Biochemist: The target is a BrnT family toxin from an Elusimicrobiota bacterium: MKLLEIVWPQEIAEKVERKHGLSVIEVEEACADPCCHLRKAWQGRYRLLGRSQAGRYILIVFEHAGRGTIRIITARAMDERERDLYWRHAQ

The starting binder is a nanobody: QVKLQESGGGLVQPGESLTLSCAVSVRSARILDMGWYRQAPGKQREMVASILDDGETDYLDSVKGRFTVSRDNTKNTVKLQMNSLKPEDTAIYYCNALIHIGGLFPSYWGQGTQVTVSS

The two are predicted to dock like this:
Amino acid sequence: MKLLEIVWPQEIAEKVERKHGLSVIEVEEACADPCCHLRKAWQGRYRLLGRSQAGRYILIVFEHAGRGTIRIITARAMDERERDLYWRHAQ
Amino acid sequence: QVKLQESGGGLVQPGESLTLSCAVSVRSARILDMGWYRQAPGKQREMVASILDDGETDYLDSVKGRFTVSRDNTKNTVKLQMNSLKPEDTAIYYCNALIHIGGLFPSYWGQGTQVTVSS
């Protein structure tokens, strides 16, 4: 399978860093978390619960952009309920 | 390589039941979401039912109460139990799987199985 990419709309990467203090690198690390947990979101989107390599708890909302490419809609730190959910599935 | 194989379609009368099954062959990758979509002639493809690896389900409103999705994580199979079938359920039904590979989330489709409910 050919590896595909993560698409960041320019304004989204800037907003996520400004409002939530999350870098693109940290969010992409969370996407690669082998213990990540996926939940459904609105309009065919997904919520991803993942951890950065430094251990930050990150919630990512993304959608498919075709051919396995994903587009980031938003990202933020997990709340306590989301962290609890993450750990229930991180085995 | 990921392979999806559907089975269970057919021709039935209104009010009857069918069970669709889909087996997903994948090596060393997690299957995060599995589900069923359908497309009738002249209509857009629509999600019918899906089920995450932890059992969370989602259904098209018009099939709630009649259809039940389930999965077996040891066999990587997803099933759709379709009860009280109606002529408007006639469509090609496609299996779909969302896979987690190296930080990416590709999805794969089966070839489809025909379900026909006679009028």
């Amino acid at each position: 399978m050919k590896l595909l990419e993560i698409v960041w709309p320019q304004e989204i990467a800037e907003k996520v860093e400004r409002k939530h203090g999350l870098s693109v690198i940290e969010v992409e690390e969370a996407c690669a978390d082998p213990c990540c947990h996926l939940r459904k979101a609105w309009q065919g989107r997904y919520r991803l619960l993942g951890r950065s390599q430094a251990g930050r708890y990150i919630l990512i909302v993304f959608e498919h952009a075709g051919r396995g490419t994903i587009r980031i809609i938003t990202a933020r730190a997990m709340d306590e309920r989301e962290r609890d959910l993450y750990w229930r599935h991180a085995q | 390589q990921v392979k999806l194989q559907e089975s269970g379609g057919g021709l039935v009368q209104p009010g009857e039941s069918l069970t669709l099954s889909c087996a997903v062959s994948v090596r060393s990758a997690r299957i995060l979401d599995m589900g069923w979509y359908r497309q009738a002639p002249g209509k857009q493809r629509e999600m019918v039912a899906s089920i995450l690896d932890d059992g969370e389900t989602d259904y098209l409103d018009s099939v709630k109460g009649r259809f039940t999705v389930s999965r077996d994580n040891t066999k990587n199979t997803v099933k759709l139990q379709m009860n009280s079938l109606k002529p408007e359920d006639t469509a090609i039904y496609y299996c779909n799987a969302l896979i987690h590979i190296g930080g990416l989330f590709p999805s794969y489709w089966g070839q489809g199985t025909q379900v026909t409910v006679s009028s």

Numbering sequentially along each chain, how does it sit?

Structural biologist: All structures and changes in binding here are predictions, not measurements. In CDR1, binder R30 hydrogen-bonds to the backbone of target P34 and C36, and binder D33 forms a salt bridge with target K40. CDR2 lies along the target strand from H37 to K40. CDR3 covers a largely hydrophobic surface that includes target Y46, L48, F62 and H64.

Biochemist: Each round is compared with the parent, the best design so far. Is D54Y with L98F likely to strengthen binding?

Structural biologist: No, it probably weakens it. In CDR2, Y54 still touches target H37 and H89 but loses aspartate's hydrogen bond to H89. In CDR3, F98 adds target L38 and F62 to leucine's contacts with Y46 and H64, while binder F105 loses its backbone hydrogen bond to target H64. Extra packing may not repay the lost bonds.

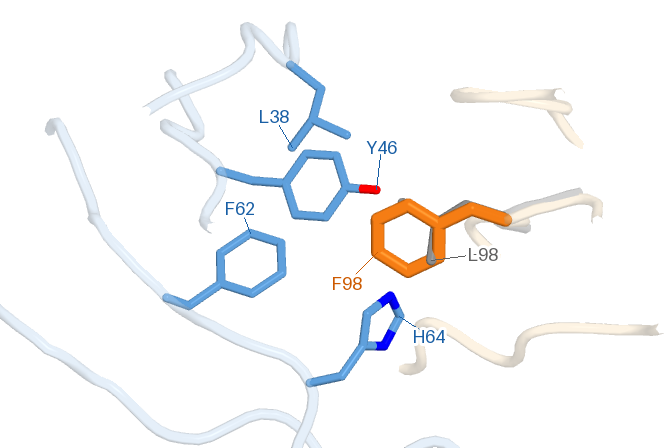
L98F is shown with the old side chain gray, the new one orange, and target L38, Y46, F62 and H64 blue. Dashes in these pictures mark polar contacts in a single prediction; some don't hold up in repeat predictions, and the text doesn't count them.

Biochemist: True or false: with D58T and L98P, the binder no longer binds as well as the parent.

Structural biologist: True, it is predicted to bind far less well. The parent's D58, in CDR2, rests against target K40, and its L98 against target Y46 and H64. The variant cannot be placed reliably, so its contacts offer no explanation.

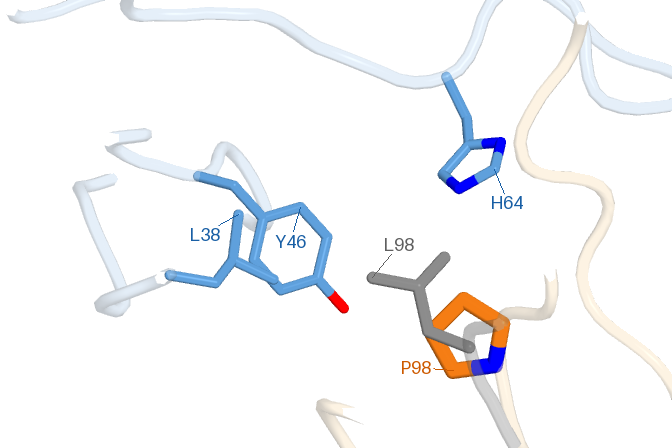
L98P is overlaid on the parent's pose beside target L38, Y46 and H64.

Biochemist: Would you expect S50Q with L98R to loosen the binder's hold?

Structural biologist: Yes, the predicted hold loosens greatly, with no dependable arrangement. In CDR2, the longer glutamine may disrupt serine's hydrogen bond to target K40, while arginine brings charge where leucine meets target Y46. Either could be responsible.

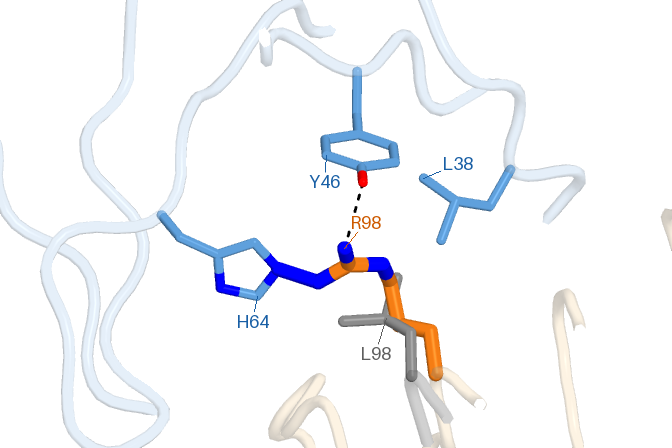
L98R is shown with target L38, Y46 and H64.

Biochemist: Quick question: do S50H and L52M make it bind better?

Structural biologist: No, modelled binding is much worse. In the parent's CDR2, S50 bonds to target K40 and L52 lies across target L38, R39 and K40. Histidine and methionine may fit that strand poorly, but their positions are uncertain.

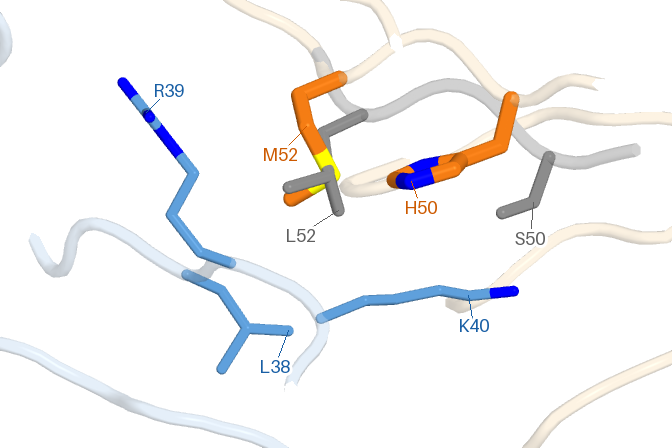
S50H and L52M appear with target L38, R39 and K40.

Biochemist: What's the likely effect of E56D with L104G?

Structural biologist: Likely a loss in binding. In CDR2, the shorter D56 gives up the salt bridge to target R39 and only grazes K40. In CDR3, glycine keeps little of leucine's contact with target E5. Binder F105 also loses its backbone bond to target H64.

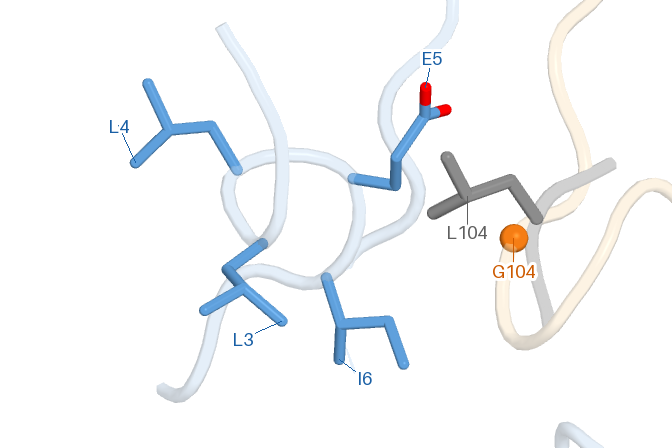
L104G is shown with target L3, L4, E5 and I6.

Biochemist: Is H100F with L104E likely to strengthen binding?

Structural biologist: No, it probably weakens it severely, and no trustworthy complex emerges. H100, in CDR3, touches target C36 and hydrogen-bonds to the backbone of C31, which phenylalanine's ring cannot do. Glutamate might also repel target E5, leucine's neighbour.

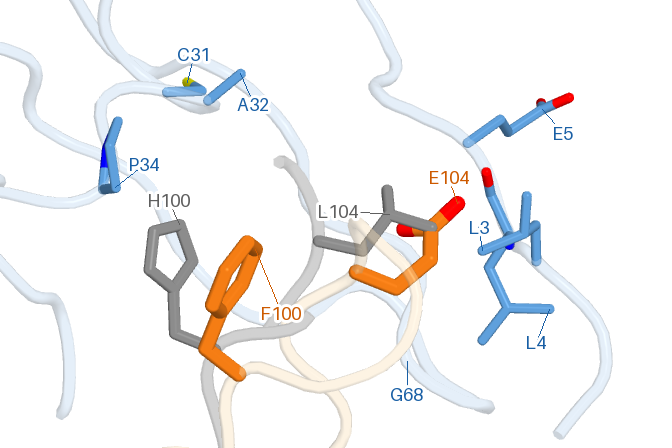
H100F and L104E are overlaid on the parent's pose near target E5, C31 and A32.

Biochemist: True or false: H100I with Y108F binds less well than the parent.

Structural biologist: True, predicted binding falls sharply, and the binder's placement is unclear. Isoleucine also cannot supply histidine's bond to target C31. Binder Y108, in CDR3, has no consistent target contact, which points toward position 100 without isolating it.

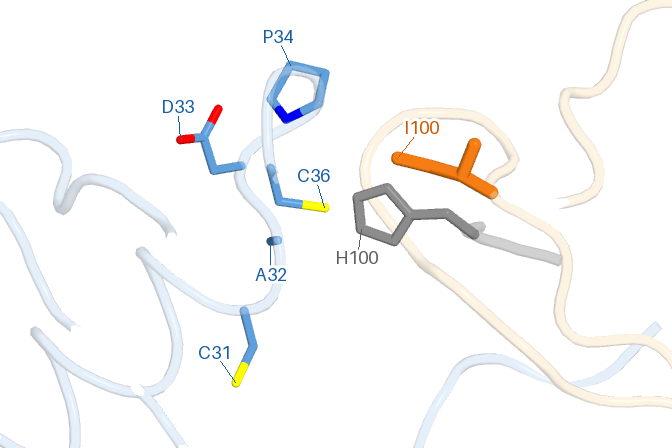
H100I is shown with target C31, A32 and C36.

Biochemist: Would you expect L52Y with L104P to loosen the hold?

Structural biologist: Yes, the computed hold is far looser. Tyrosine adds bulk against target L38 to K40, and proline constrains CDR3 where leucine meets target E5. Without a reliable structure, I cannot separate their effects.

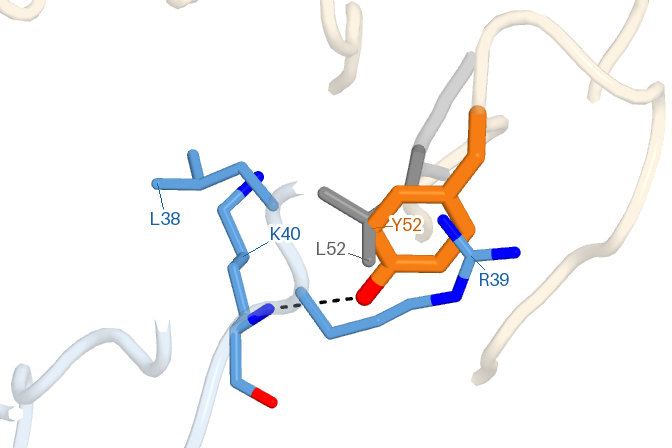
L52Y appears with target L38, R39 and K40.

Biochemist: Do L98I and F105P make it bind better?

Structural biologist: Yes, predicted binding goes up, and this becomes the parent. I98 keeps target Y46 and H64 and adds L38. P105, also in CDR3, loses phenylalanine's contact with target I70 but retains L48, F62 and the backbone bond to H64.

Nearby, binder H100 gains target A32, binder L104 reaches target I6, and binder G103 forms a backbone bond with target C31. Against that, binder D33 loses its bond and packing with target Y46, and binder L52 leaves target L38. CDR3 may be settling more snugly, though neither replacement alone can take the credit.

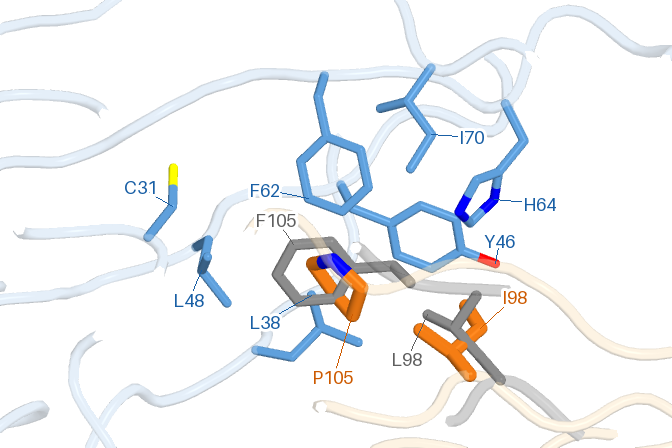
L98I and F105P are shown with target L38, Y46, L48, F62 and H64.

Biochemist: What's the likely effect of D54S with P106T on this parent?

Structural biologist: Likely a large loss. Binder D54 has a salt bridge to target R39 and a hydrogen bond to H89, whereas serine makes no lasting contact. In CDR3, T106 keeps proline's contact with target L4 and adds G68. The binder shifts, gaining hydrogen bonds to target Y46 and H64 but losing CDR3 contacts with target C31, A32 and F62. The aspartate may be an anchor.

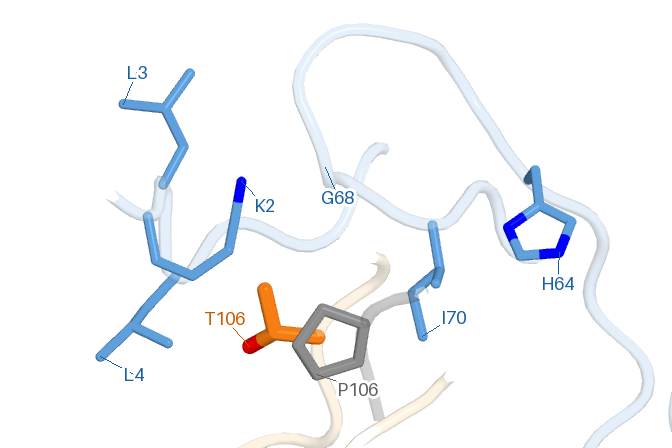
P106T is shown with target L4, H64 and G68.

Biochemist: Is R30G with G103P likely to strengthen binding?

Structural biologist: No, it probably weakens it greatly, leaving no convincing pose. Glycine removes the arginine side chain that bonds to target P34 and C36. Proline, lacking an amide hydrogen and glycine's flexibility, may disturb CDR3's backbone bond with target C31.

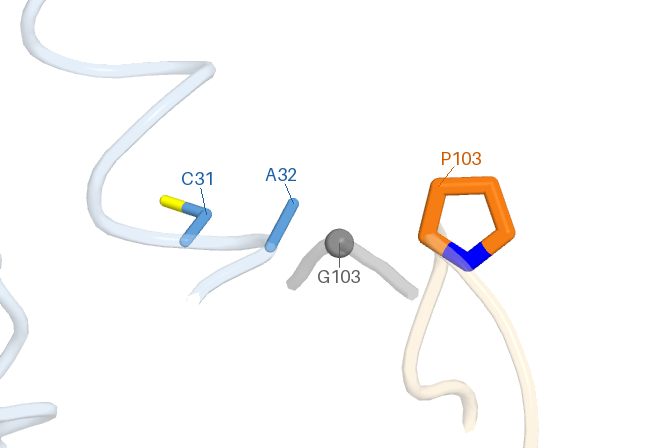
G103P is overlaid on the parent's pose beside target C31 and A32.

Biochemist: True or false: with D33N and L52Y, binding falls below the parent's.

Structural biologist: False; it is predicted to bind better, and both replacements carry forward. Where L52 contacts only target R39, Y52 also covers L38 and hydrogen-bonds to the backbone of K40. Binder position 33 only brushes the target before and after.

Framework Y37 gains a hydrogen bond to target Y46, and binder D58 meets target K40. Binder E56 trades its salt bridge with target R39 for packing, while binder S50 and G103 lose their bonds. L52Y also features in the earlier loss with L104P, so its accompanying residues seem to matter.

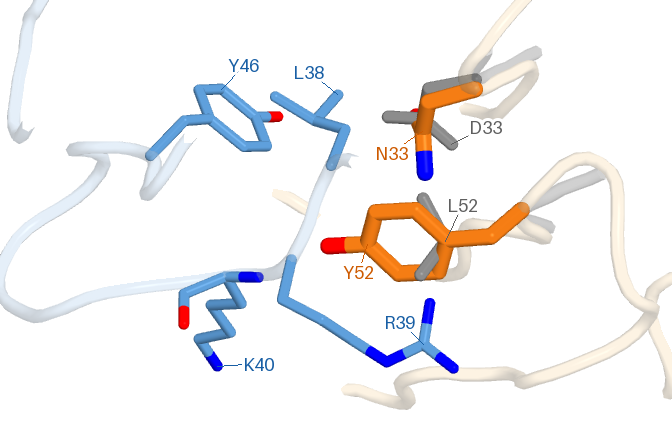
D33N and L52Y appear with target L38, R39, K40 and Y46.

Biochemist: Would you expect Y52I with G103M to loosen the hold?

Structural biologist: Yes, the modelled hold loosens drastically, with no settled placement. Isoleucine lacks the ring and hydroxyl that tyrosine offers target L38 to K40, and methionine adds bulk where glycine skims target C31 and A32.

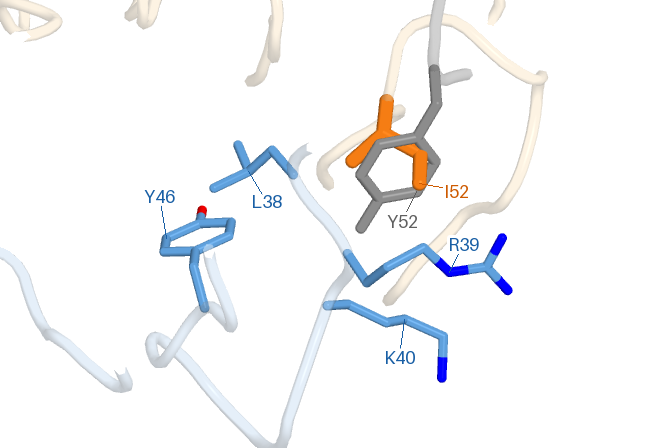
Y52I is shown with target L38, R39, K40 and Y46.

Biochemist: Do I101F and P105T improve binding?

Structural biologist: No, computed binding is far worse. In CDR3, F101 loses isoleucine's faint contact with target L4, while T105 preserves proline's contacts. Binder P106 gains target G68, but binder L104 leaves target C31, F62 and I72 and picks up E5. Losing that hydrophobic packing may explain the drop.

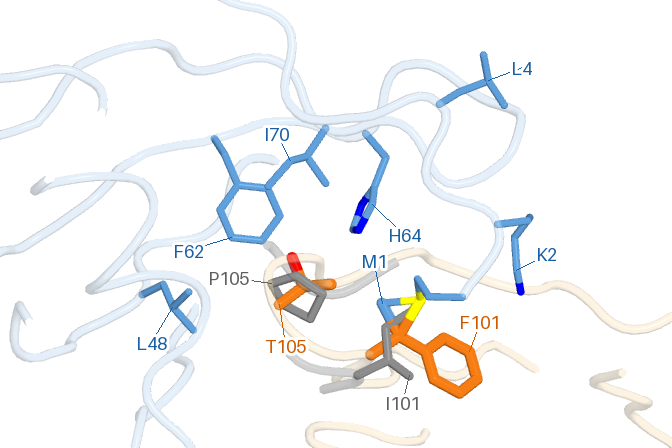
I101F and P105T appear with target L4, L48, F62 and H64.

Biochemist: What's the likely effect of G103H with S107G?

Structural biologist: Likely a loss in binding. H103 rests on target A32, which glycine only skims. Further along CDR3, G107 exchanges serine's contact with target H64 for a backbone bond to G68. These contacts don't clearly explain the decline.

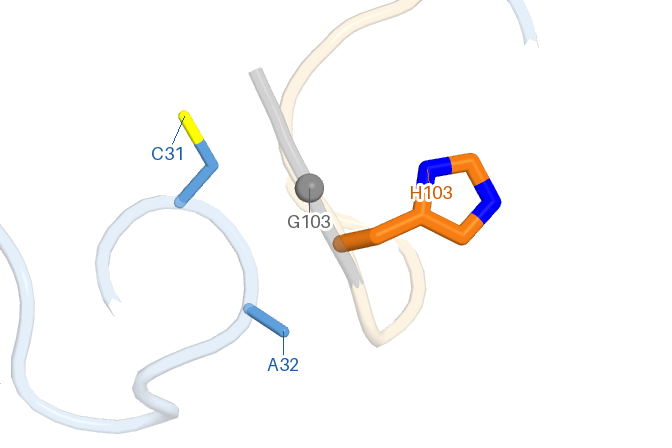
G103H is shown with target C31 and A32.

Biochemist: Is Y52R with I98V likely to strengthen binding?

Structural biologist: No, it probably weakens it a great deal. Arginine puts positive charge where tyrosine meets target R39 and K40, and valine shortens the side chain touching target L38, Y46 and H64. Repulsion and poorer packing are plausible, but the geometry is unresolved.

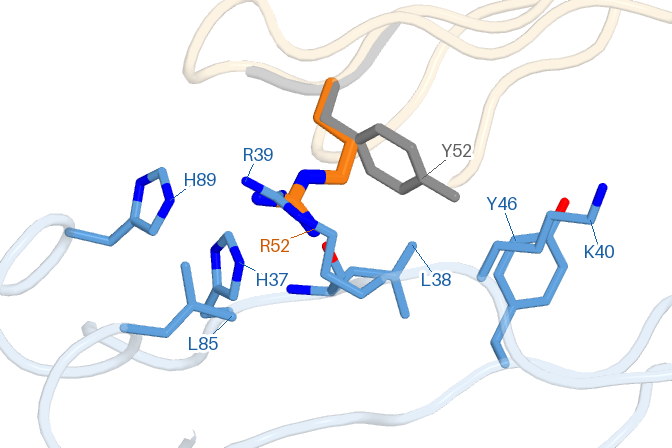
Y52R is overlaid on the parent's pose near target L38, R39 and K40.

Biochemist: True or false: Y52W with G103L binds less well than the parent.

Structural biologist: True, far less well in the prediction, which gives no dependable complex. Tryptophan may not reproduce tyrosine's bond to target K40, and leucine may crowd glycine's spot beside target C31 and A32.

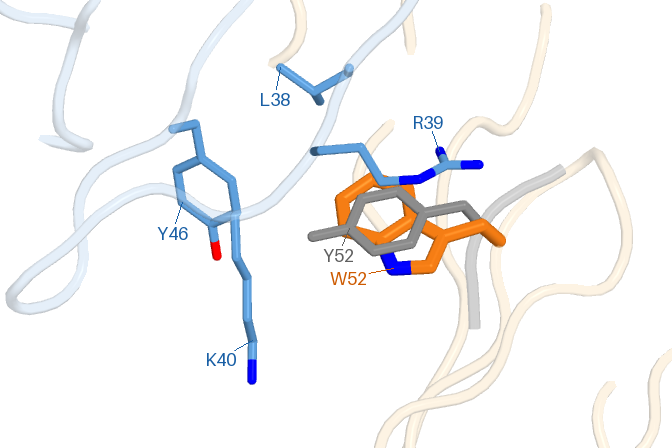
Y52W appears with target L38, R39, K40 and Y46.

Biochemist: Would you expect R30W with D58I to loosen the hold?

Structural biologist: Yes, the expected hold is much looser, and the pose is uncertain. Tryptophan may forfeit arginine's bonds to target P34 and C36, while isoleucine removes a negative charge beside target K40.

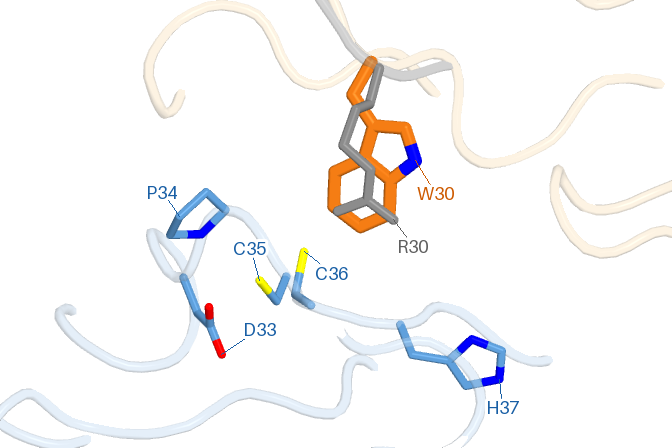
R30W is overlaid on the parent's pose beside target P34, C35 and C36.

Biochemist: Which design is best overall?

Structural biologist: The one carrying D33N, L52Y, L98I and F105P, with a confidently modelled interface and far better predicted binding than the start: QVKLQESGGGLVQPGESLTLSCAVSVRSARILNMGWYRQAPGKQREMVASIYDDGETDYLDSVKGRFTVSRDNTKNTVKLQMNSLKPEDTAIYYCNAIIHIGGLPPSYWGQGTQVTVSS

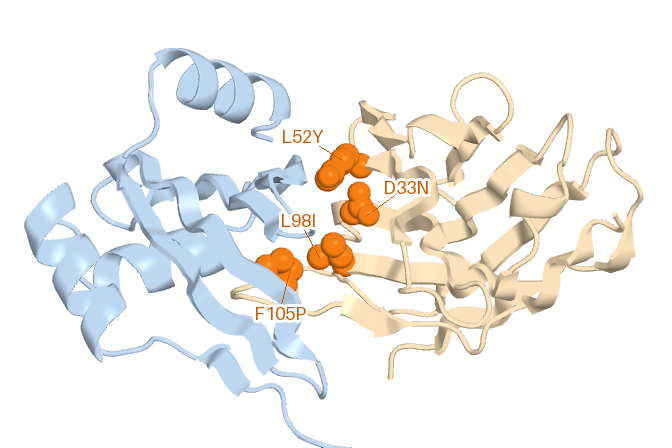
The final complex shows the target in pale blue, the binder in pale orange, and side chains that differ from the start as orange spheres.

Biochemist: What does this target want from a binder?

Structural biologist: The predictions favor a hydrophobic CDR3: I98 against target L38, Y46 and H64; L104 against target I6, C31, F62, I70 and I72; and P105 against target L48 and F62, with its backbone bonded to H64.

Around that, they favor side chains that hydrogen-bond to the target's backbone: binder R30 to target P34 and C36, binder H100 to target C31, and the aromatic binder Y52 to target K40. An acidic binder D54 suits target R39 and H89.

They disfavor removing those polar partners, putting glycine, glutamate or proline at binder position 104, or enlarging binder G103. Because the replacements all come in pairs, each single-position preference remains an inference.